Editing an antibody Fv against 4a-hydroxytetrahydrobiopterin dehydratase

Target, from Flavobacteriales: MSTSKGWSEEQGRLRKELNFKNFEMAVDYINKVAQLAEQHNHHPKIINTYNQVNLELWTHDENAITELDWKLAKAIDELDVNFE

Starting antibody: VH: EVQLQQSGAELVKPGASVKLSCKASGYTFTKHNMHWVKQRPGRGLEWIGRIRPSDGKTKYNLKFKSKATLTVDKPSSTAYMQLSSLTSEDSAVYYCARARRYFVHSPEYWGQGTTLTVSS VL: QAVVTQESALTTSPGETVTLTCRSSTGAIGPNTIANWVQEKPRHLFTGLIGGDDLRFPGVPARFSGSLIGNKAALTITGAQTEDEAIYFCALASKGLIVFGGGTKLTVL

Modelled complex:
């Protein structure tokens, strides 16, 4: 797995940055995140530039971080272990 | 120390309205959602709704949407619930409960409750 | 509207592990539902125990843990104490709405 930072709380959002070896690995990771988002019915903002993926989580309804953001973030972290 | 001090018991007649209060202390009032809960003997707990003190935005259990009105007064760090058109079904103990920061749907600290008796 | 179901009563003994469960009439508790646990002691003394499925609130004894097991939410008390005798409510939050279960009376003998 490429290097990643943990989640940071910034401006009412949870943010995570990951760097992969190449674009194909980044896209494969994004597809796995998308599956989790559909399961949770809770969707991150996903920004991808080549091998870098940035995730942002917040609950629009609350305009804030909530339990749903934390719950999805935890599931994404478990996914990261499998991409080692 | 977090404290939620609720107003005292109320005895009211059917058809009247009542405004219950919940004064918060020991934390930043505007950073935590406030929930209201009804308890009747043998009926367990019913969630009434919640209010976000920073902007007053509310969400209600549909059952209570025409019964309860939630408001806040930020300078006094006080949450209010007005119950209208009271009937004997409104006789209950009512609680305010503060959510944990980031856990806006998870009541953490509870007030002592206010007993409301609606009697002719 | 969803109905949240809990055991009406459970009996355990000091030192034993007991698990209380919570389920929704609308099916399994999915990842878009948040389970919470609240303790009621005599004279209407309510204390939040668990939020966000498994987060123990500050000051809550470590013997309390929350989890999702199969299609249910669970509250486990590992090494029950006599002071744990109380009524335990599950609350399920979905789409910003909260529904309480009927409560489980736990007796510790």
């Amino acid at each position: 797995m490429s290097t990643s930072k943990g989640w940071s709380e910034e401006q009412g959002r949870l943010r995570k940055e990951l760097n992969f070896k190449n674009f194909e690995m980044a896209v494969d990771y994004i597809n796995k995140v998308a599956q989790l988002a559909e399961q949770h019915n809770h969707h991150p903002k996903i920004i991808n530039t080549y091998n870098q993926v940035n995730l942002e989580l917040w609950t629009h309804d609350e305009n804030a971080i909530t339990e749903l953001d934390w719950k999805l973030a935890k599931a994404i972290d478990e996914l990261d272990v499998n991409f080692e | 120390e977090v404290q939620l001090q609720q107003s005292g018991a109320e005895l009211v007649k059917p058809g009247a309205s009542v405004k219950l209060s919940c004064k918060a202390s020991g934390y930043t009032f505007t950073k935590h959602n406030m929930h209201w809960v009804k308890q009747r003997p043998g009926r367990g707990l019913e969630w009434i709704g919640r209010i976000r003190p920073s902007d007053g935005k509310t969400k209600y259990n549909l059952k209570f949407k025409s019964k309860a009105t939630l408001t806040v007064d930020k300078p006094s760090s006080t949450a209010y619930m007005q119950l209208s058109s009271l009937t004997s079904e409104d006789s209950a103990v009512y609680y305010c409960a503060r959510a944990r920061r980031y856990f806006v749907h998870s009541p953490e600290y509870w007030g002592q409750g206010t007993t409301l008796t609606v009697s002719s | 509207q969803a109905v949240v179901t809990q055991e009406s009563a459970l009996t355990t003994s000091p030192g034993e592990t007991v698990t209380l469960t919570c389920r929704s009439s609308t099916g399994a508790i999915g990842p878009n539902t948040i389970a919470n646990w609240v303790q009621e002691k005599p004279r209407h003394l309510f204390t939040g125990l668990i939020g966000g499925d498994d987060l123990r609130f500050p000051g809550v004894p470590a013997r309390f843990s929350g989890s999702l097991i199969g299609n249910k939410a669970a509250l486990t008390i590992t090494g029950a104490q006599t002071e744990d005798e109380a009524i335990y409510f599950c609350a399920l939050a979905s789409k910003g709405l909260i529904v309480f279960g009927g409560g489980t009376k736990l007796t510790v003998l």

The site on the target combines acidic residues (E9, D61, E62, E67), lysines (K71, K74), a polar stretch (Q39, H40, N41) and surfaces available for packing (I65, T66, L68, W70). Antibody residues are marked HC for heavy chain or LC for light chain and are numbered sequentially along each chain; unmarked residues are the target's. All structures and changes in binding here are computed predictions, not laboratory observations. The starting antibody has no reliable placement on the target.

In round 1, LC P31->L and LC N32->V are modeled, and the predicted complex is destabilized. Both put branched hydrocarbon side chains into CDR-L1, but neither design is placed well enough to show why that costs. The edits are dropped.

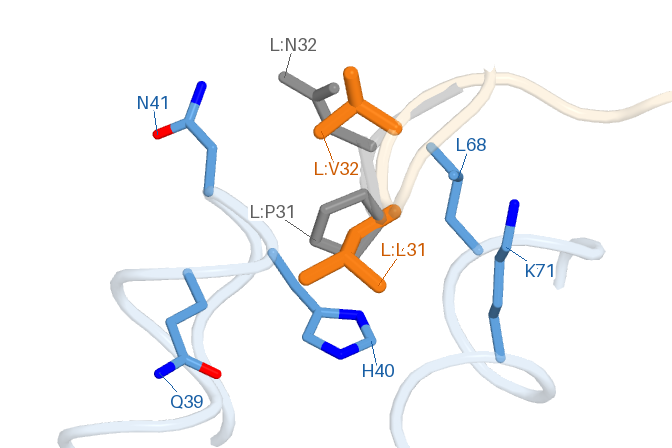
LC P31->L and LC N32->V near target Q39, H40, N41, L68 and K71, with old side chains gray, new ones orange and target residues blue. In every panel, a dashed line is a polar contact in that particular model; some don't hold up in repeat predictions, and the text doesn't count them.

Round 2 brings LC G30->L and LC I34->Y, and predicted binding appears diminished. CDR-L1 gains bulk and loses a flexible glycine, though with the placement still uncertain, no contact can be blamed. The starting design stays.

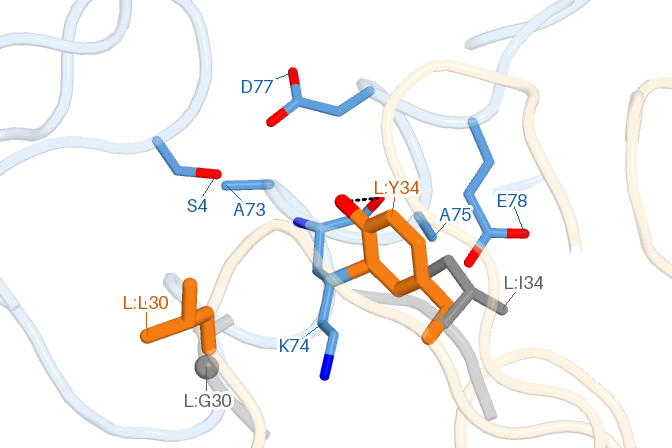
LC I34->Y and LC G30->L near target K74, D77 and E78, with the old binder laid onto the new pose.

Round 3 pairs HC R52->T with HC S106->D, which seems to hurt predicted binding. Both edits make the antibody more negative, which might suit an acidic site poorly, but no dependable structure supports that inference. Neither is kept.

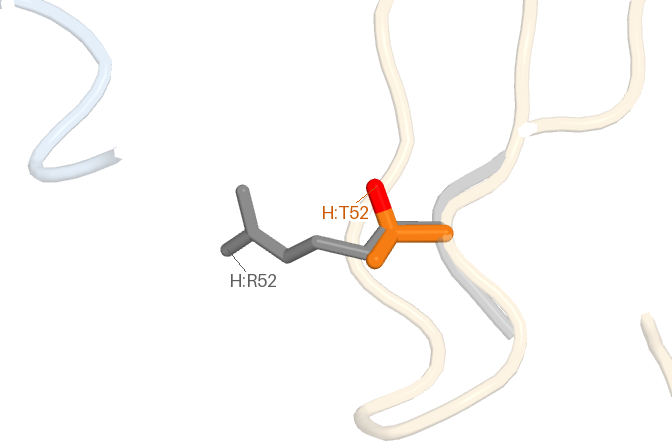
HC R52->T, with the old binder laid onto the new pose and no target residue close enough to draw.

In round 4, the variant with HC K59->R and HC H105->F is predicted to engage the target more strongly than the starting design. A credible complex now emerges. HC R59, in CDR-H2, forms a salt bridge with E62 and a hydrogen bond to the backbone of D61. HC F105, in CDR-H3, lies against T66, E67 and L68 while its backbone hydrogen bonds to E67. Arginine suits a carboxylate and phenylalanine offers a nonpolar face, so either edit could be responsible. This becomes the best design so far.

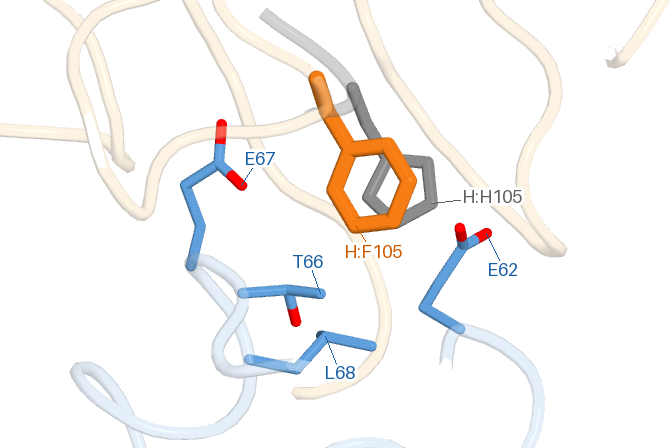
HC H105->F beside target E62, T66, E67 and L68.

Round 5 checks HC Y102->K and HC F105->W by computation, and they look like a wash. HC Y102 rests on E9 and I65, whereas the lysine lies against W70. The tryptophan keeps the phenylalanine's contacts and also reaches E62. Elsewhere, the salt bridges from LC D53 to K71 and LC D54 to K74 disappear, so gains and losses may cancel. The edits are set aside.

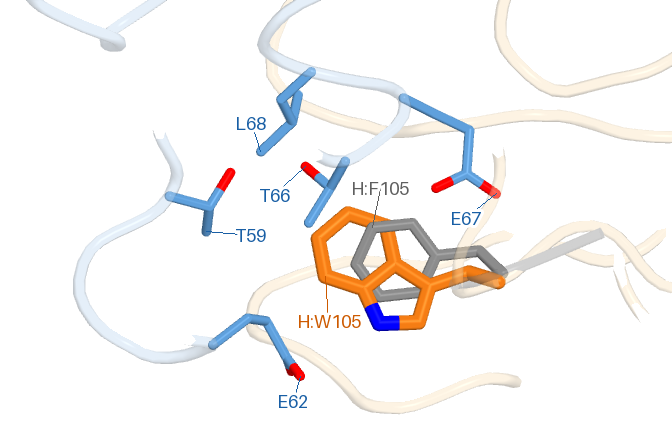
HC F105->W beside target E62, T66, E67 and L68.

Round 6 sets LC P31->S and LC I34->P against the best design so far, and the predicted advantage goes to the existing design by a wide margin. There, LC P31 sits against Q39 and H40, its backbone bonded to K71, and LC I34 covers E67 and L68. The variant cannot be placed reliably and is discarded. Proline restricts the backbone, so relocating it probably reshapes CDR-L1.

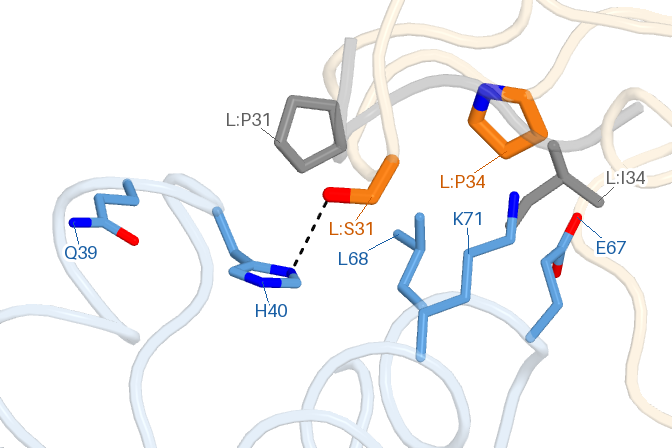
LC P31->S and LC I34->P beside target Q39, H40, E67, L68 and K71.

When LC I34->L and LC D54->E are modeled in round 7, the complex is destabilized. The original residues supply packing against E67 and L68 and a salt bridge to K74, respectively, while the variant has no settled position. Both edits preserve chemical character, which suggests that branching or reach matters at one position at least. Neither is retained.

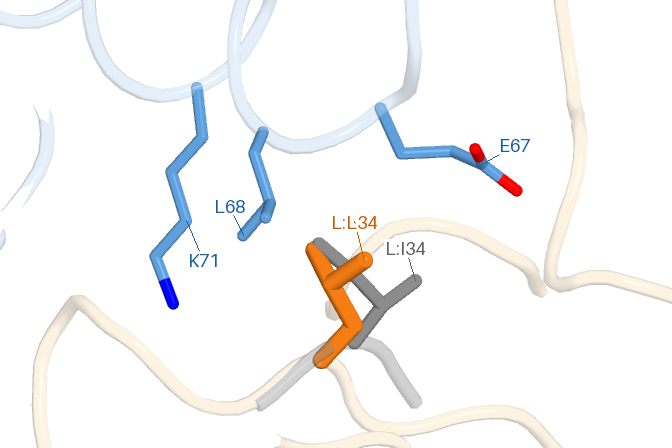
LC I34->L beside target E67, L68 and K71.

With HC S106->K and LC G30->W in round 8, predicted binding appears greatly diminished. HC S106 hydrogen bonds to E67 through backbone and hydroxyl, and LC G30 only grazes K71. Lysine might seem a natural partner for glutamate, but it is probably too long to copy serine's bond; the tryptophan could also crowd CDR-L1. The variant's placement is too doubtful to decide, and it is dropped.

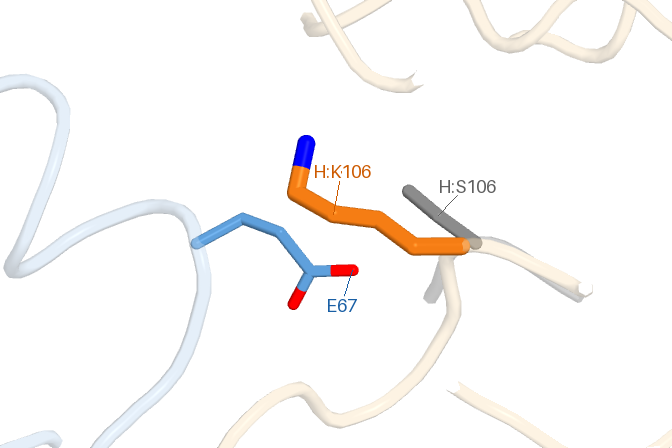
HC S106->K near target E67, with the variant laid onto the earlier design's pose.

Round 9 introduces HC F103->L and LC D54->T, which together seem not to matter for predicted binding. Leucine leans on E67 as the phenylalanine does. Threonine gives up the salt bridge to K74, while HC Y102 gains a backbone-to-backbone hydrogen bond with E67. The K74 bridge therefore looks dispensable, or at least replaceable. The best design so far is unchanged.

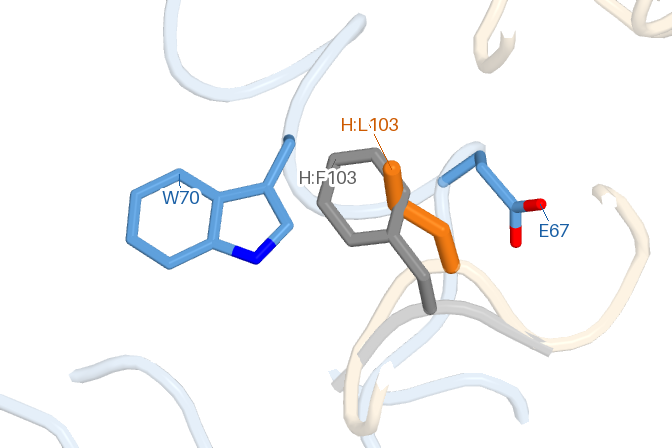
HC F103->L beside target E67 and W70.

In round 10, the variant with HC S106->N and LC P31->W is predicted to engage the target far less strongly than the best design so far. It replaces the hydroxyl that bonds to E67 and the proline that fits against Q39 and H40, and no trustworthy complex results. Both positions may need compact residues, although their effects are not separated here. The edits are rejected.

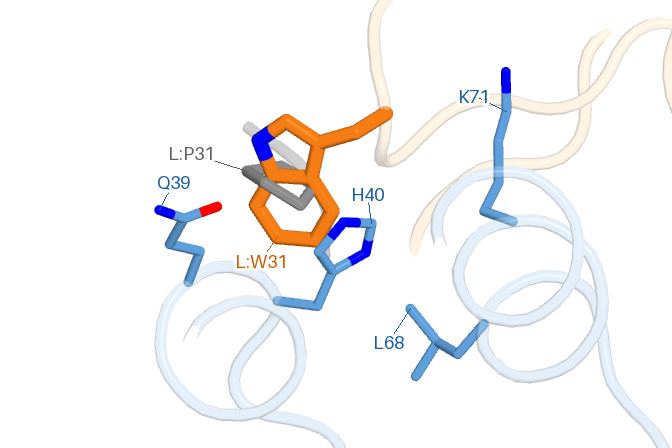
LC P31->W beside target Q39, H40, L68 and K71.

Round 11 checks LC G30->T and LC L55->M, and the computed result looks like an upgrade. LC T30 loses the glycine's faint touch on K71. LC M55, in CDR-L2, reaches W70, where the leucine has no lasting contact. LC N32 also gains hydrogen bonds to the backbone and side chain of N41, while HC F105 leaves L68. The benefit could come from flexible methionine meeting an aromatic ring or from an adjustment of CDR-L1. Both edits are carried forward.

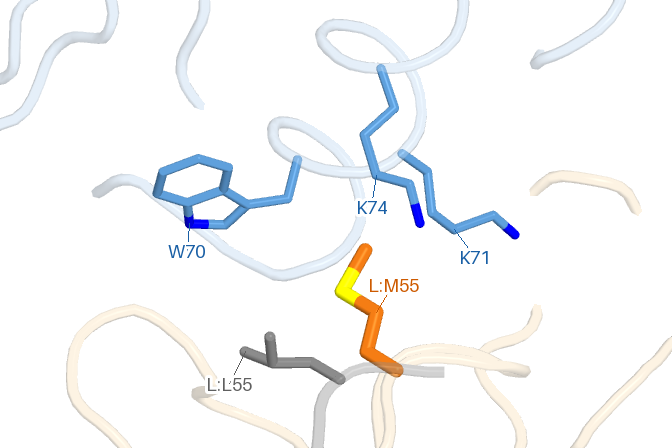
LC L55->M beside target W70, K71 and K74.

Round 12 compares HC Y102->F and LC N32->P with the best design so far, and predicted binding is a tie. Phenylalanine keeps the tyrosine's packing against E9, I65 and W70 but lacks its hydrogen bond to E9. Proline exchanges hydrogen bonding to N41 for packing against N41 and L68. These polar bonds apparently add little, or the new packing compensates. The edits are not adopted.

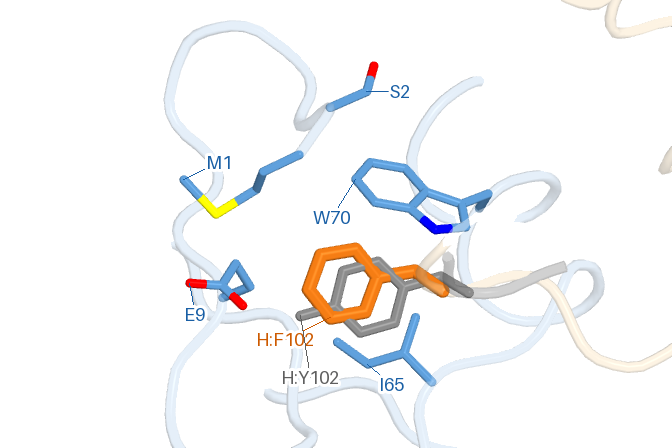
HC Y102->F beside target E9, I65 and W70.

When HC R50->N and HC F105->N are modeled in round 13, the complex is severely destabilized. HC R50 forms a salt bridge with E62, and HC F105 spreads over E62, T66 and E67. Small, neutral asparagine supplies neither the charge nor the broad surface, which may explain why the variant finds no convincing position. It is discarded.

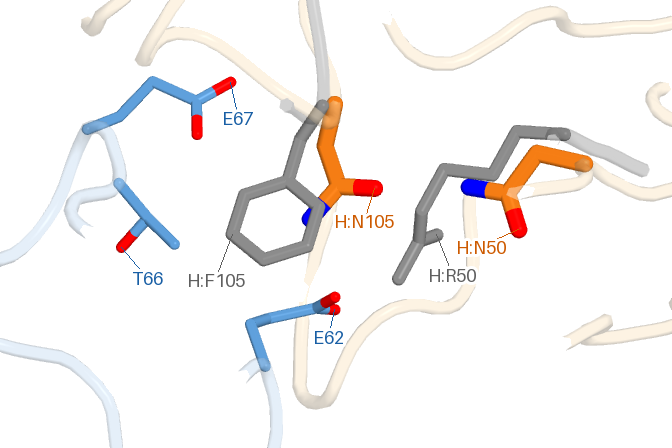
HC F105->N and HC R50->N beside target E62, T66 and E67.

With LC G52->D and LC G96->V in round 14, predicted binding appears sharply diminished. The glycines just brush E67 and E62, respectively, and the variant's contacts are uncertain. Aspartate near E67 would plausibly be repelled, and valine may crowd CDR-L3 near E62. Both glycines stay.

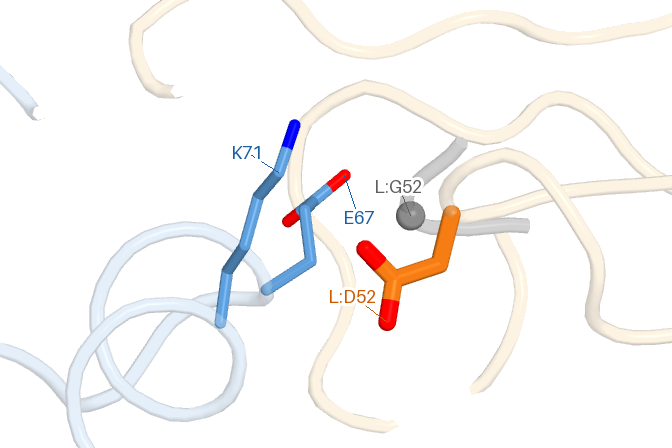
LC G52->D beside target E67 and K71.

Round 15 combines HC V104->I with LC D53->S, which seems to hurt predicted binding. Isoleucine keeps the valine's contact with T66 and backbone bond to E67, and also touches E62. Serine only skims K71, losing the aspartate's packing and salt bridge. HC Y102 also leaves W70, and LC N32 stops bonding to N41. Because round 5 loses the K71 bridge without a net penalty, the cost may lie in these losses together. Neither edit is kept.

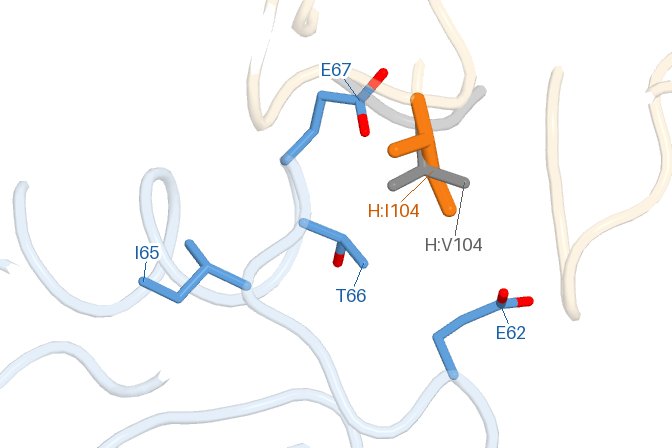
HC V104->I beside target E62, I65, T66 and E67.

In round 16, the variant with HC R100->Y and LC G52->L is predicted to engage the target far more strongly than the best design so far. LC L52 settles against E67, which the glycine scarcely reaches. HC position 100 makes no sustained target contact before or after, so any effect there is presumably indirect. HC Y102 now hydrogen bonds to W70 instead of packing against it, HC F103 moves against W70, and LC N32 bonds to the backbone of H40, while HC F105 releases E62 and T66. Read alongside round 14, this suggests that the space beside E67 suits hydrocarbon better than negative charge, although neither round isolates that position. Both edits are carried forward.

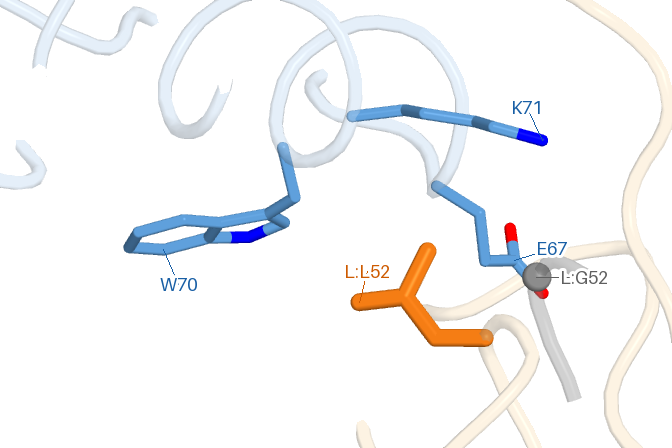
LC G52->L beside target E67, W70 and K71.

Round 17 checks HC R52->Q and LC D54->T, and the computed result looks like a large downgrade. Glutamine loses the arginine's hydrogen bond to the E62 backbone, and threonine loses the bridge to K74. HC K57 also lets go of the D61 backbone, though LC I34 gains contact with K71. Since LC D54->T is tolerated in round 9, the arginine's removal is the likelier cause, but the surrounding design differs between those rounds. The edits are dropped.

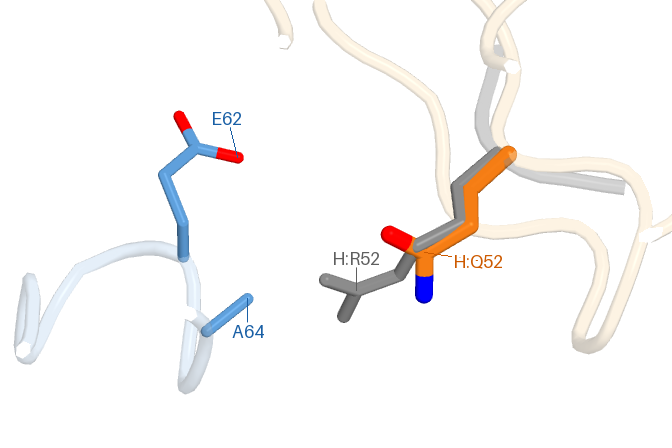
HC R52->Q beside target E62 and A64.

The best design overall comes from round 16 and carries HC K59->R, HC R100->Y, HC H105->F, LC G30->T, LC G52->L and LC L55->M. Its predicted binding is far better than the start's, and its interface is modeled with moderate confidence.

Final antibody: VH: EVQLQQSGAELVKPGASVKLSCKASGYTFTKHNMHWVKQRPGRGLEWIGRIRPSDGKTRYNLKFKSKATLTVDKPSSTAYMQLSSLTSEDSAVYYCARAYRYFVFSPEYWGQGTTLTVSS VL: QAVVTQESALTTSPGETVTLTCRSSTGAITPNTIANWVQEKPRHLFTGLIGLDDMRFPGVPARFSGSLIGNKAALTITGAQTEDEAIYFCALASKGLIVFGGGTKLTVL

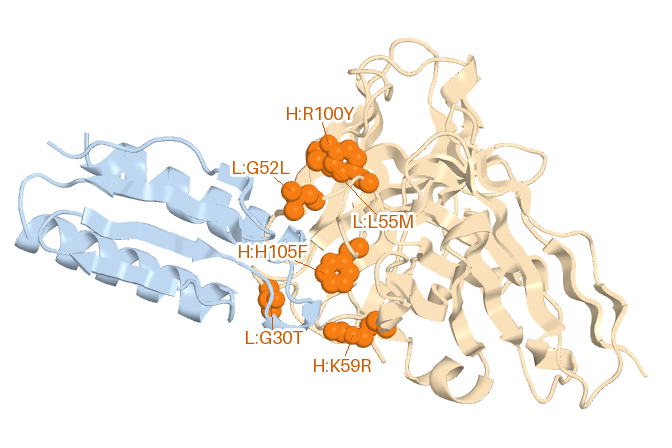
The whole final complex, with the target pale blue, the binder pale orange and side chains that differ from the start as orange spheres.

The predictions favor a binder that surrounds E67. The backbone of HC V104, HC F105 and HC S106 hydrogen bonds to it, as does the small serine hydroxyl, while nonpolar HC F103, HC F105, LC I34 and LC L52 pack around it. Nearby, an aromatic ring at HC 102 covers E9 and I65, with its hydroxyl apparently optional in round 12. HC Y100, LC T30 and LC M55 arrive in favorable pairs but have no clear contact in the final model.

Around this center, the predictions favor complementary charge. HC R50 and HC R59 pair with E62, HC R52 and HC K57 bond to the backbone of E62 and D61, and HC R101 pairs with E9. Acidic LC D53 and LC D54 meet K71 and K74, though these bridges can sometimes be lost without net cost. Compact LC P31 fits against Q39 and H40. The changes to avoid, each inferred from paired edits, are removing the CDR-H2 arginines, enlarging HC S106, making HC 105 small and polar, replacing LC P31 or LC I34, and putting an acid at LC 52 beside E67.